Antibody variants against a PadR-family protein

The target is Transcription regulator PadR N-terminal domain-containing protein, from bacteria.

Target sequence: MSILSKQEELILLAVWRLHDEAYGVKIRKYLIEVTGCDISIGGIYVPLDRLVRKEFLQAYQGEPTPERGGMSKRYYKLTSEGVEALQEARRVHETLWEGLPQPSFSSG

Starting antibody Fv, with its heavy chain (HC) and light chain (LC) each numbered sequentially: VH: EVQLVQSGAEVKKPGESLKISCKGSAYTFTVSTLGWVRQMPGKGLEWMGLIYPDDGKTEYSPSFQGQVTISADKSITTAYLQWSSLKASDTAMYYCARYTLVYLFALDSWGQGTLVTVSS VL: DIVMTQTPLSSPVTLGQPASISCRSSQSLQVSEDRAFLSWLQQRPGQPPRLLIYEGSNRFSGVPDRFSGSGAGTDFTLKISRVEAEDVGVYYCMQSFDTPATFGGGTKVEIK

The predicted pose of the binder on its target:
Amino acid sequence: MSILSKQEELILLAVWRLHDEAYGVKIRKYLIEVTGCDISIGGIYVPLDRLVRKEFLQAYQGEPTPERGGMSKRYYKLTSEGVEALQEARRVHETLWEGLPQPSFSSG
Amino acid sequence: EVQLVQSGAEVKKPGESLKISCKGSAYTFTVSTLGWVRQMPGKGLEWMGLIYPDDGKTEYSPSFQGQVTISADKSITTAYLQWSSLKASDTAMYYCARYTLVYLFALDSWGQGTLVTVSS
Amino acid sequence: DIVMTQTPLSSPVTLGQPASISCRSSQSLQVSEDRAFLSWLQQRPGQPPRLLIYEGSNRFSGVPDRFSGSGAGTDFTLKISRVEAEDVGVYYCMQSFDTPATFGGGTKVEIK
């Protein structure tokens, strides 16, 4: 069984959302915007590297173009394993939320 | 070959405004992030902030937040650093430098520097 | 802010002898086993800085092989195996793990 950390889940979802534009700078910008939390550059690249090693992501280089001065960007895309891990995380969350009792708050 | 060419030296009085420039060439301006670095006379390097030229978003060092404005005009591949009211303590050399993702955001290209002197 | 502590402040050295510069960060800069958000810059007198080493240990294009970077985590070292006259200048480590990026205080290498 593989349980994603919250950080890993957010990054996988960001990569899925960004489609063919999922590179580290854009992933970081997107997640800061969505969460409202400040996220360091290392805070994106360390888990991106870990997710590639876990085979939940694949990294690939974009084609160099004259517009990029011959430089390429490192892009990420989900693997089938990454999608499955997200789906399992969602299923676990739905199970944990199901049927929660009403919390009681004492009144003096 | 990647080049960052900065505007020339400036001599100013306290209270005056100033905008210095950094023009990039031989690379896609909107792909790379640009940073500004200050070096006070006889001192080390201080990171001031950066700009993402594709959307114009900026990040500032807390020490420089509200003290300077970083901007870019991607149509002429140029970034700017500007002050609305200079102080004598702004006397320094100012460098622009290019980040590259390929090298984990190392600053792989540096402008020649713009010397700003602020004195009464 | 990530604090970068660089030693020594000054490194006078005889031509042809080695020099070693230490850089310590207040938190880990490591991405993976062999990659870190740590670079080394050289600033020759009257010149802008230039990149020497990226990712902790990789020489940038055009940098002579007498320069080498090593270390991991929070401790990094720049070595010059045989100092030449053109190596006179100030050397800085820099972290790019977080914003603001921060530099070490600099190490002046000079010929004695």
């Amino acid at each position: 069984m593989s349980i994603l950390s919250k950080q890993e889940e957010l990054i996988l979802l960001a990569v899925w959302r960004l489609h063919d534009e999922a590179y580290g700078v854009k992933i970081r910008k997107y997640l800061i915007e969505v969460t409202g939390c400040d996220i360091s550059i290392g805070g994106i690249y360390v888990p991106l590297d870990r997710l590639v090693r876990k085979e939940f992501l694949q990294a690939y280089q974009g084609e160099p173009t004259p517009e990029r001065g011959g430089m390429s960007k490192r892009y990420y895309k989900l693997t089938s394993e990454g999608v499955e891990a997200l789906q399992e995380a969602r299923r676990v969350h739905e199970t944990l939320w199901e049927g929660l009792p009403q919390p009681s708050f004492s009144s003096g | 070959e990647v080049q960052l060419v900065q505007s020339g030296a400036e001599v100013k009085k306290p209270g005056e405004s100033l905008k210095i420039s950094c023009k990039g060439s031989a690379y896609t301006f909107t792909v790379s992030t640009l940073g500004w670095v200050r070096q006070m006379p006889g001192k080390g390097l201080e990171w001031m902030g950066l700009i993402y030229p594709d959307d114009g978003k900026t990040e500032y060092s807390p020490s420089f937040q509200g003290q300077v404005t970083i901007s870019a005009d991607k149509s002429i591949t140029t970034a700017y650093l500007q002050w609305s009211s200079l102080k004598a303590s702004d006397t320094a050399m100012y460098y622009c430098a290019r980040y590259t993702l390929v090298y984990l955001f190392a600053l792989d290209s540096w402008g020649q520097g713009t010397l700003v002197t602020v004195s009464s | 802010d990530i604090v970068m502590t660089q030693t020594p402040l000054s490194s006078p050295v005889t031509l042809g002898q080695p020099a070693s510069i230490s850089c310590r960060s207040s938190q880990s800069l490591q991405v993976s086993e062999d990659r870190a958000f740590l670079s080394w810059l050289q600033q020759r007198p009257g010149q802008p800085p230039r990149l020497l080493i990226y990712e902790g240990s990789n020489r940038f294009s055009g940098v002579p092989d007498r320069f080498s970077g090593s270390g991991a985590g929070t401790d990094f070292t720049l070595k010059i195996s045989r100092v030449e006259a053109e190596d006179v200048g100030v050397y800085y480590c820099m972290q790019s793990f977080d914003t603001p990026a921060t530099f070490g205080g600099g190490t002046k290498v000079e010929i004695k």

Every structure here is a computed model, and every effect on binding is predicted from those models, not measured.

Step 1. What does arginine in place of HC Thr100, in CDR-H3, do to the starting design?

Prediction: Binding is far weaker. The threonine has no consistent contact with the target, and with arginine the antibody cannot be placed reliably, so no particular contact explains the loss. The starting design remains the parent sequence, the best so far and the basis for the next step.

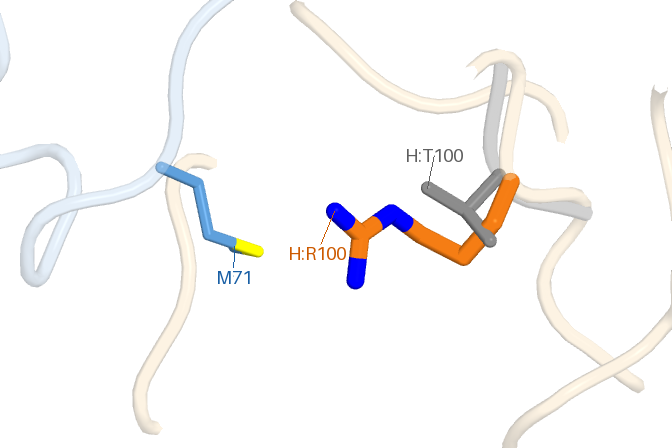
Arginine in place of HC Thr100 with target Met71, showing the old side chain in gray, the new one in orange and the target in blue. Here and below, any dashes link polar atoms that lie close in one sampled model; the text goes by what most predictions agree on, which may be fewer bonds.

Step 2. How does arginine in place of LC Ser32, in CDR-L1, fare?

Prediction: It is strongly deleterious, and the serine stays. Serine only grazes target Asp49 and Arg53, while the variant has no dependable modelled complex. A long, positive side chain may be unwelcome near Arg53, but that is an inference.

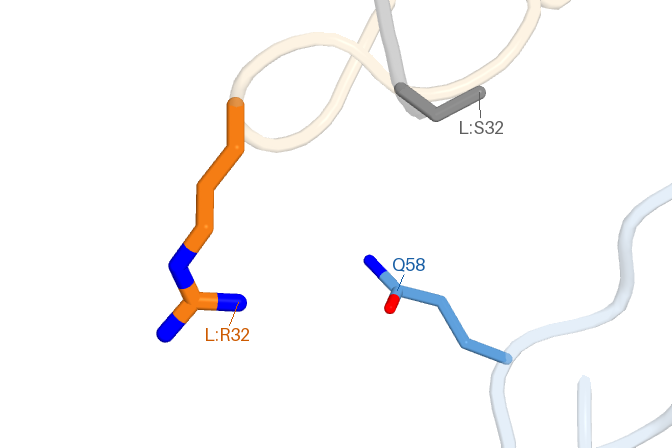
Arginine in place of LC Ser32 with target Gln58, the old binder superimposed on the new pose.

Step 3. What follows from leucine in place of LC Phe97, in CDR-L3?

Prediction: The variant scores far below the parent sequence and is dropped. Phenylalanine lies against target Gly42, and its backbone hydrogen-bonds to the backbones of Ile41 and Gly42. With leucine the binding position is uncertain. Glycine leaves a flat patch on a helix, which a ring may cover better than a branched side chain.

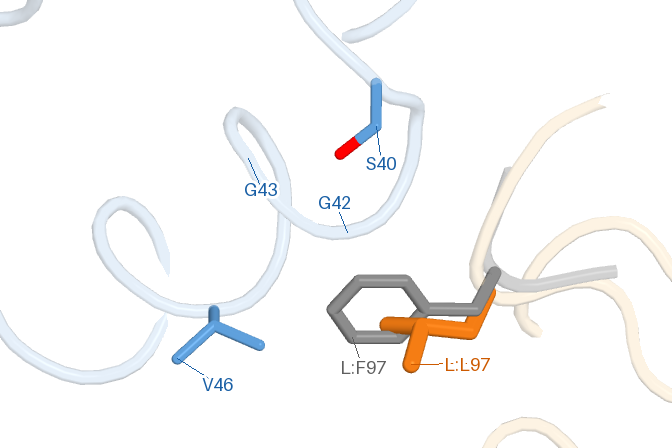
Leucine in place of LC Phe97, with target Ser40, Gly42, Gly43 and Val46.

Step 4. What about glycine in place of HC Ser32, in CDR-H1?

Prediction: The replacement is about neutral. Serine just brushes target Met71 and glycine makes no lasting contact, so little seems to be at stake. The parent sequence is unchanged.

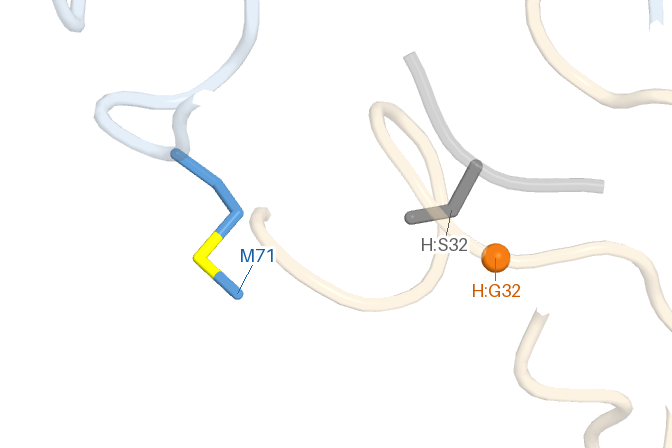
Glycine in place of HC Ser32, with target Met71.

Step 5. What is the effect of tyrosine in place of HC Leu101, in CDR-H3?

Prediction: Binding is stronger. Leucine hardly reaches target Tyr45, whereas tyrosine rests against target Val25 and Lys73. The larger ring probably fills space that leucine leaves open, meeting the valine and the hydrocarbon stem of the lysine. This variant becomes the parent sequence.

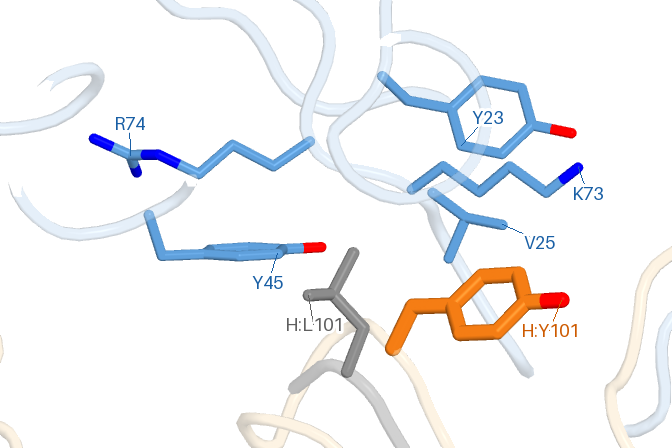
Tyrosine in place of HC Leu101, with target Val25, Tyr45 and Lys73.

Step 6. What happens with aspartate in place of both HC Tyr101 and HC Val102, in CDR-H3, and serine in place of LC Pro100, in CDR-L3?

Prediction: The combination is beneficial, and all three replacements are carried forward. HC Asp101 trades the ring's packing for a salt bridge to target Lys73. Where valine only skims target Ser72 and Lys73, HC Asp102 sits against them and hydrogen-bonds to the Arg74 backbone. LC position 100 makes no regular contact before or after.

Elsewhere, HC Thr100 now meets target Met71 and LC Thr99 hydrogen-bonds to target Arg28, while HC Glu59 nears the similarly charged target Asp38 and LC Asp98 leaves target Ser40. Acidic side chains plausibly suit the basic Lys73 and Arg74, but this step cannot apportion the credit.

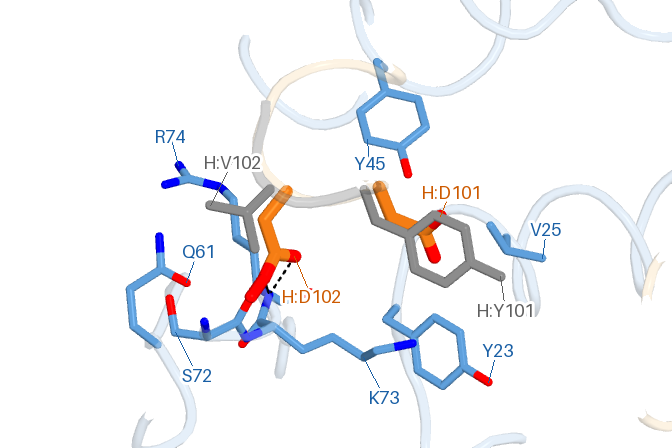
Aspartates in place of HC Tyr101 and HC Val102, with target Val25, Ser72, Lys73 and Arg74.

Step 7. What comes of tryptophan in place of HC Glu59 (CDR-H2), leucine in place of HC Asp108 (CDR-H3) and tyrosine in place of LC Ser32?

Prediction: Together they are harmful, and none is kept. The glutamate's salt bridge to target Arg28 gives way to glancing contacts with Arg28, Lys29 and Asp38. Leucine loses the aspartate's faint touch on target Met71, while tyrosine presses on target Asp49 more than serine does. Also gone are the HC Asp54 salt bridge to target Lys29, the HC Thr28 backbone bond to target Glu67 and the HC Thr100 contact with Met71. The lost polar pairings may outweigh the added packing.

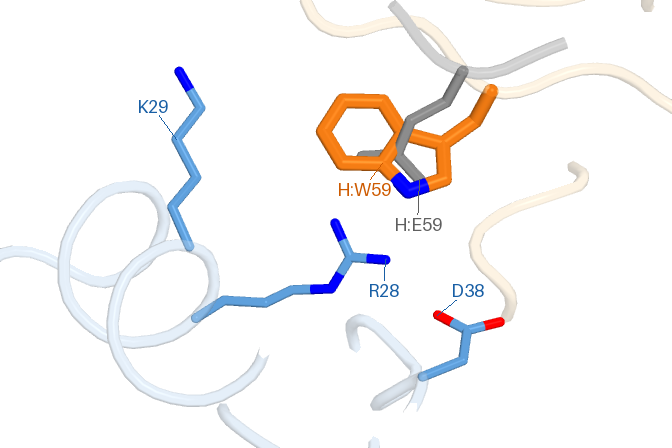
Tryptophan in place of HC Glu59, with target Arg28, Lys29 and Asp38.

Step 8. How does arginine in place of HC Asp102 compare?

Prediction: It binds more weakly, so aspartate stays. The close fit against target Ser72 and Lys73 and the bond to the Arg74 backbone are reduced to marginal contacts with Gln61, Ser72 and Arg74. Both length and positive charge may suit this basic stretch poorly.

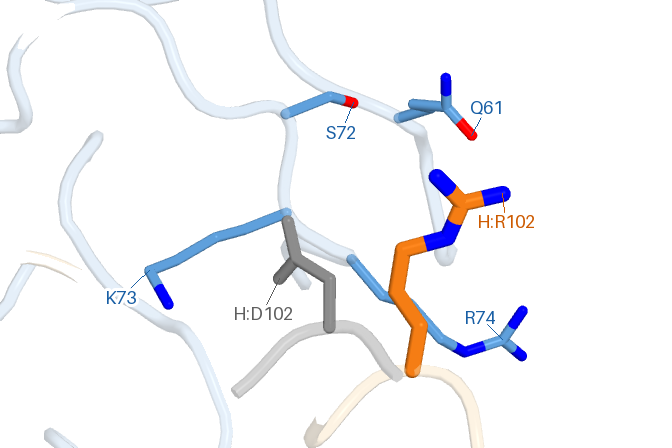
Arginine in place of HC Asp102, with target Gln61, Ser72, Lys73 and Arg74.

Step 9. What results from asparagine in place of HC Asp54 (CDR-H2), serine in place of HC Asp108 and glutamate in place of LC Phe97?

Prediction: The set is strongly deleterious and is discarded. Uncharged asparagine loses the salt bridge to target Lys29. Glutamate keeps the backbone bonds to target Ile41 and Gly42 but not the ring's packing on Gly42. Serine, like the aspartate, only grazes target Met71. Either loss could matter, and their shares cannot be separated.

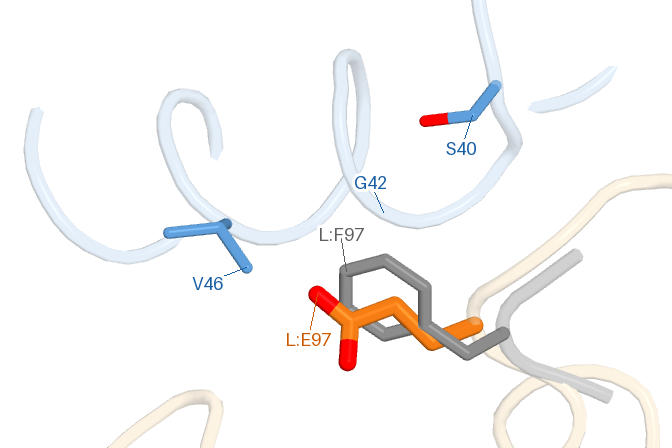
Glutamate in place of LC Phe97, with target Ser40, Gly42 and Val46.

Step 10. What about proline in place of HC Asp101, valine in place of HC Asp102 and serine in place of LC Ala36 (CDR-L1)?

Prediction: This variant scores below the parent sequence, which stands. Proline rests on target Val25 but cannot pair with Lys73, and valine retains only a light touch on Ser72, without the bond to Arg74. HC Leu104 also loses contact with target Tyr45. Neither residue at LC position 36 steadily engages the target, so the CDR-H3 replacements are the likelier cause.

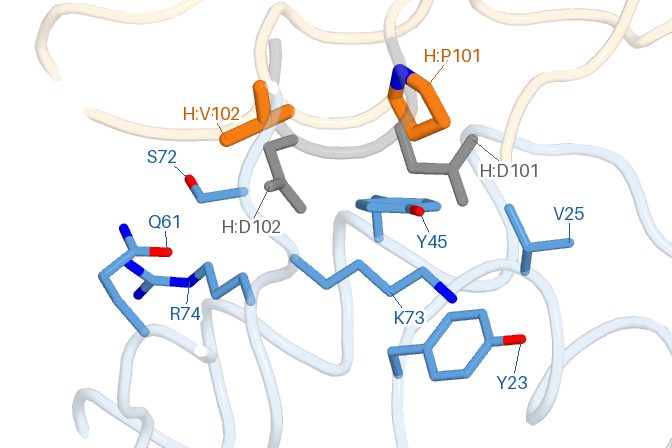
Proline in place of HC Asp101 and valine in place of HC Asp102, with target Val25, Tyr45, Ser72, Lys73 and Arg74.

Step 11. What does aspartate in place of LC Thr99, in CDR-L3, do?

Prediction: Binding is weaker, and threonine is retained. Its hydrogen bond to target Arg28 becomes a salt bridge, but the new carboxylate also lies near target Asp38. Although HC Glu59 is no longer close to Asp38, the new repulsion and the cost of stripping water from a charge may exceed the gain.

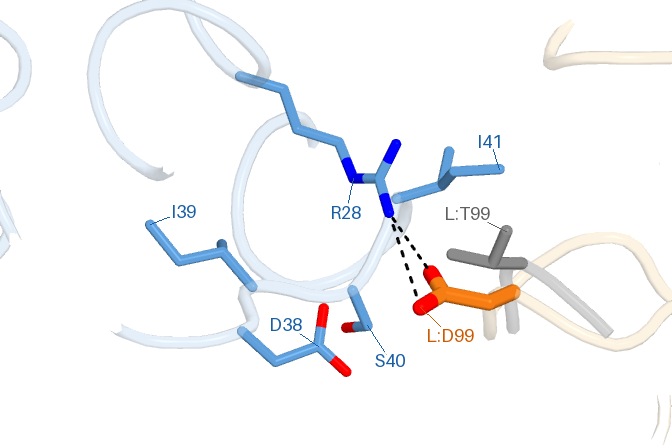
Aspartate in place of LC Thr99, with target Arg28, Asp38, Ile39, Ser40 and Ile41.

Step 12. How does leucine in place of HC Asp101 fare?

Prediction: It is harmful and is not adopted. Leucine lies against target Arg68, Met71 and Lys73 but gives up the salt bridge to Lys73. In this setting, nonpolar contact alone seems to be worth less than what aspartate offers.

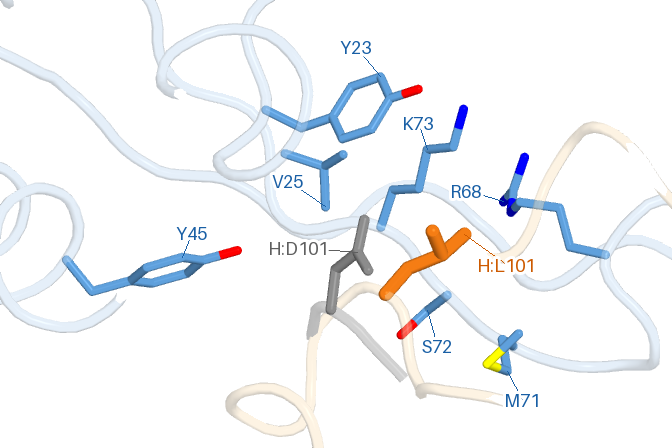
Leucine in place of HC Asp101, with target Val25, Arg68, Met71 and Lys73.

Step 13. What is the effect of tyrosine in place of LC Phe97?

Prediction: It is harmless but brings no clear gain, so phenylalanine stays. Tyrosine preserves both the backbone bonds to target Ile41 and Gly42 and the packing on Gly42, though LC Val31 loses contact with target Val46. This supports the idea that the flat ring is what counts.

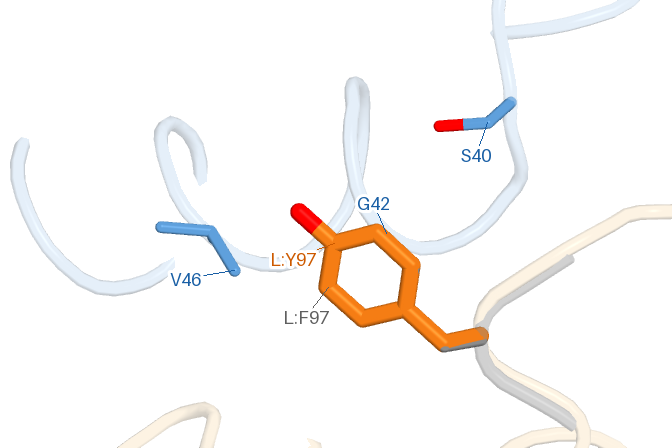
Tyrosine in place of LC Phe97, with target Ser40, Gly42 and Val46.

Step 14. What happens with proline in place of both HC Asp101 and LC Ser96 (CDR-L3), and leucine in place of LC Phe97?

Prediction: Binding is much weaker, and the parent sequence is unchanged. HC Pro101 touches target Lys73 without a salt bridge, and LC Pro96 skims target Ile41 as serine does. Leucine holds the backbone bonds, but neither it nor LC Phe37 now covers target Gly42. LC Thr99 also loses its bond to target Arg28. LC Ser32 settles against target Asp49 and HC Glu59 moves clear of target Asp38, evidently without compensating. The result agrees with step 3, though the prolines may contribute.

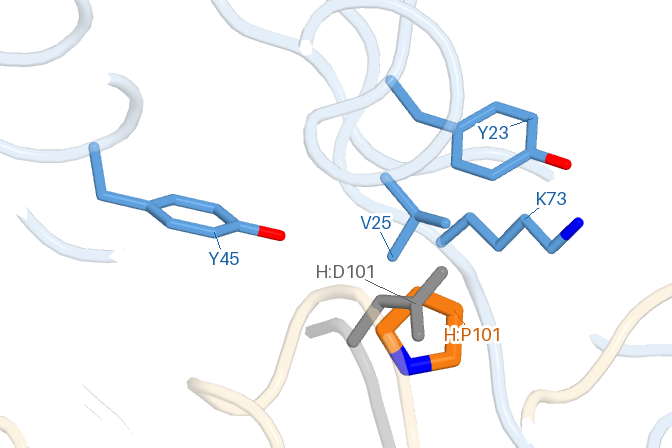
Proline in place of HC Asp101, with target Tyr23, Val25, Tyr45 and Lys73.

Step 15. What follows from tryptophan in place of HC Asp102?

Prediction: The replacement is deleterious and is set aside. The ring lies against target Lys73 and Arg74, but the Ser72 contact and the hydrogen bond to the Arg74 backbone disappear. As with arginine, bulk seems a poor substitute for a compact hydrogen-bond acceptor.

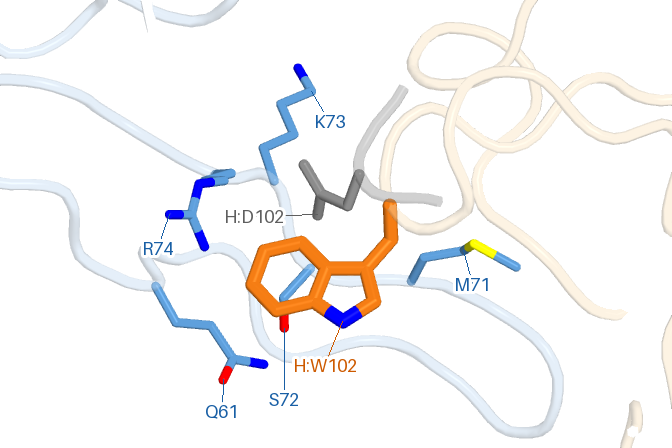
Tryptophan in place of HC Asp102, with target Ser72, Lys73 and Arg74.

Step 16. How does isoleucine in place of LC Ser32 compare?

Prediction: It scores below the parent sequence, so serine remains. Isoleucine sits against target Asp49, which serine scarcely reaches, and the HC Asp101 backbone gains a hydrogen bond to target Tyr45. These gains do not explain the decline. A small polar residue may simply suit the charged surface around Asp49 and Arg53 better.

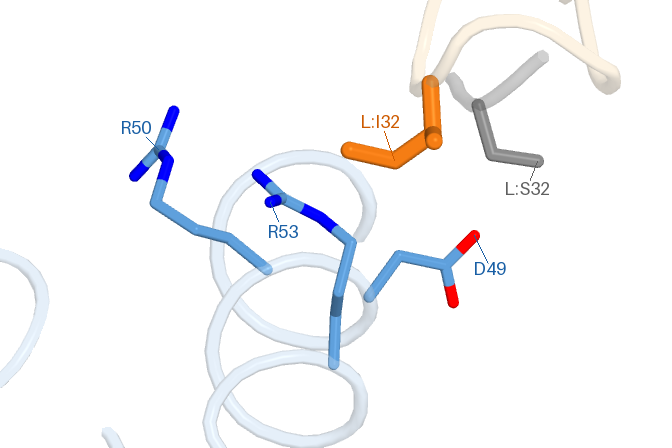
Isoleucine in place of LC Ser32, with target Asp49, Arg50 and Arg53.

Step 17. What does arginine in place of HC Thr100 do to the current parent sequence?

Prediction: The variant binds more tightly and becomes the parent sequence. Arginine keeps the threonine's contact with target Met71 and adds a hydrogen bond to the Gly70 backbone. HC Arg98 now bonds to the backbone of target Gly69, and HC Val31 and HC Asp101 close in on Met71. Lost are the HC Asp101 salt bridge to target Lys73 and the packing of HC Thr28 on target Glu67 and LC Val31 on target Val46.

The same replacement is predicted to be very harmful in step 1, so its effect depends on the replacements adopted since. The neighboring aspartates may offset its charge or position the loop to receive it.

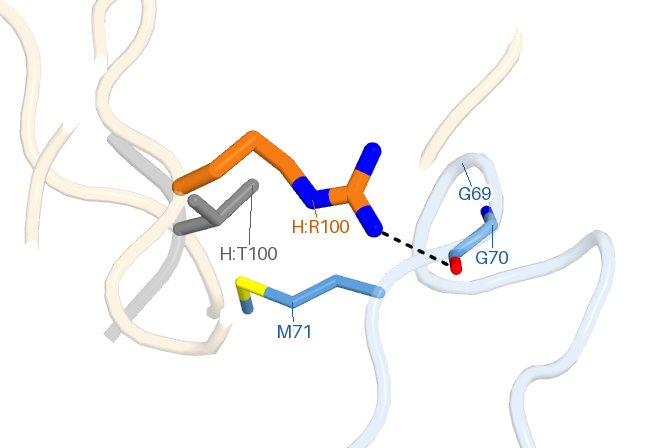
Arginine in place of HC Thr100, with target Gly69, Gly70 and Met71.

Step 18. What comes of arginine in place of HC Tyr52, in CDR-H2?

Prediction: It is harmful, and tyrosine is kept. Tyrosine lies against target Val25 and Lys29 and hydrogen-bonds to Arg28. Arginine retains only the Lys29 contact, where it brings like charges together, a probable penalty. HC Asp54 also loses its salt bridge to that lysine, and HC Asp101 its contact with target Met71.

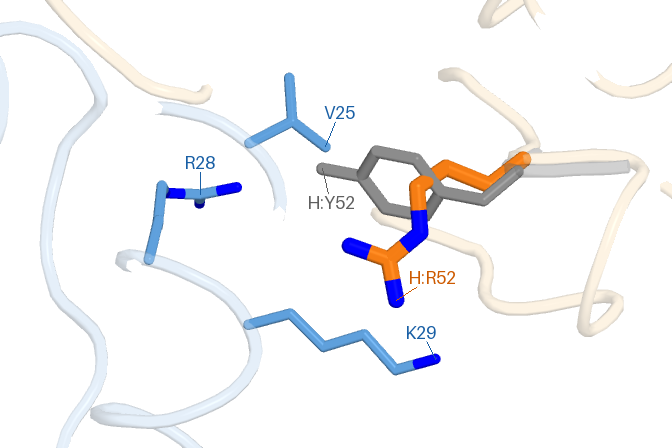
Arginine in place of HC Tyr52, with target Val25, Arg28 and Lys29.

The best design overall is that of step 17, which is predicted to bind far more tightly than the starting design. It differs by carrying HC Arg100, HC Asp101, HC Asp102 and LC Ser100.

Final sequence: VH: EVQLVQSGAEVKKPGESLKISCKGSAYTFTVSTLGWVRQMPGKGLEWMGLIYPDDGKTEYSPSFQGQVTISADKSITTAYLQWSSLKASDTAMYYCARYRDDYLFALDSWGQGTLVTVSS VL: DIVMTQTPLSSPVTLGQPASISCRSSQSLQVSEDRAFLSWLQQRPGQPPRLLIYEGSNRFSGVPDRFSGSGAGTDFTLKISRVEAEDVGVYYCMQSFDTSATFGGGTKVEIK

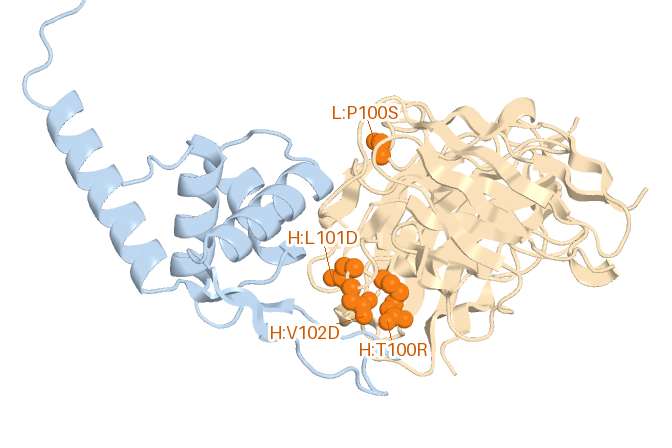
The whole final complex, with the target in pale blue, the binder in pale orange and the side chains that differ from the start as orange spheres.

What does this target want from a binder?

On the target's helices, the predictions favor aromatic rings: HC Tyr52 against Val25 and Lys29, HC Phe105 against Val25, Ile41 and Tyr45, and LC Phe37 against Ile41, Gly42 and Tyr45. The clearest evidence is at LC position 97, where phenylalanine or tyrosine covers Gly42. Acids complement the nearby positive charges, with HC Asp54 and Asp55 pairing with target Lys29 and HC Glu59 with target Arg28, though none is tested alone.

Along the target loop from Glu67 to Ser72, the predictions favor hydrogen bonds to the backbone, supplied by HC Thr28, Arg98, Arg100 and Asp102, together with packing around Met71. Aspartate is the preferred residue at HC positions 101 and 102, and arginine at HC position 100 is favored only in the background that includes both.

The predictions argue against a nonaromatic residue at LC position 97, larger side chains at LC position 32 or HC position 102, and leucine at HC position 101. They also disfavor a positive charge at HC position 52, beside target Lys29, and a negative one at LC position 99, beside target Asp38, even though the latter gains a salt bridge.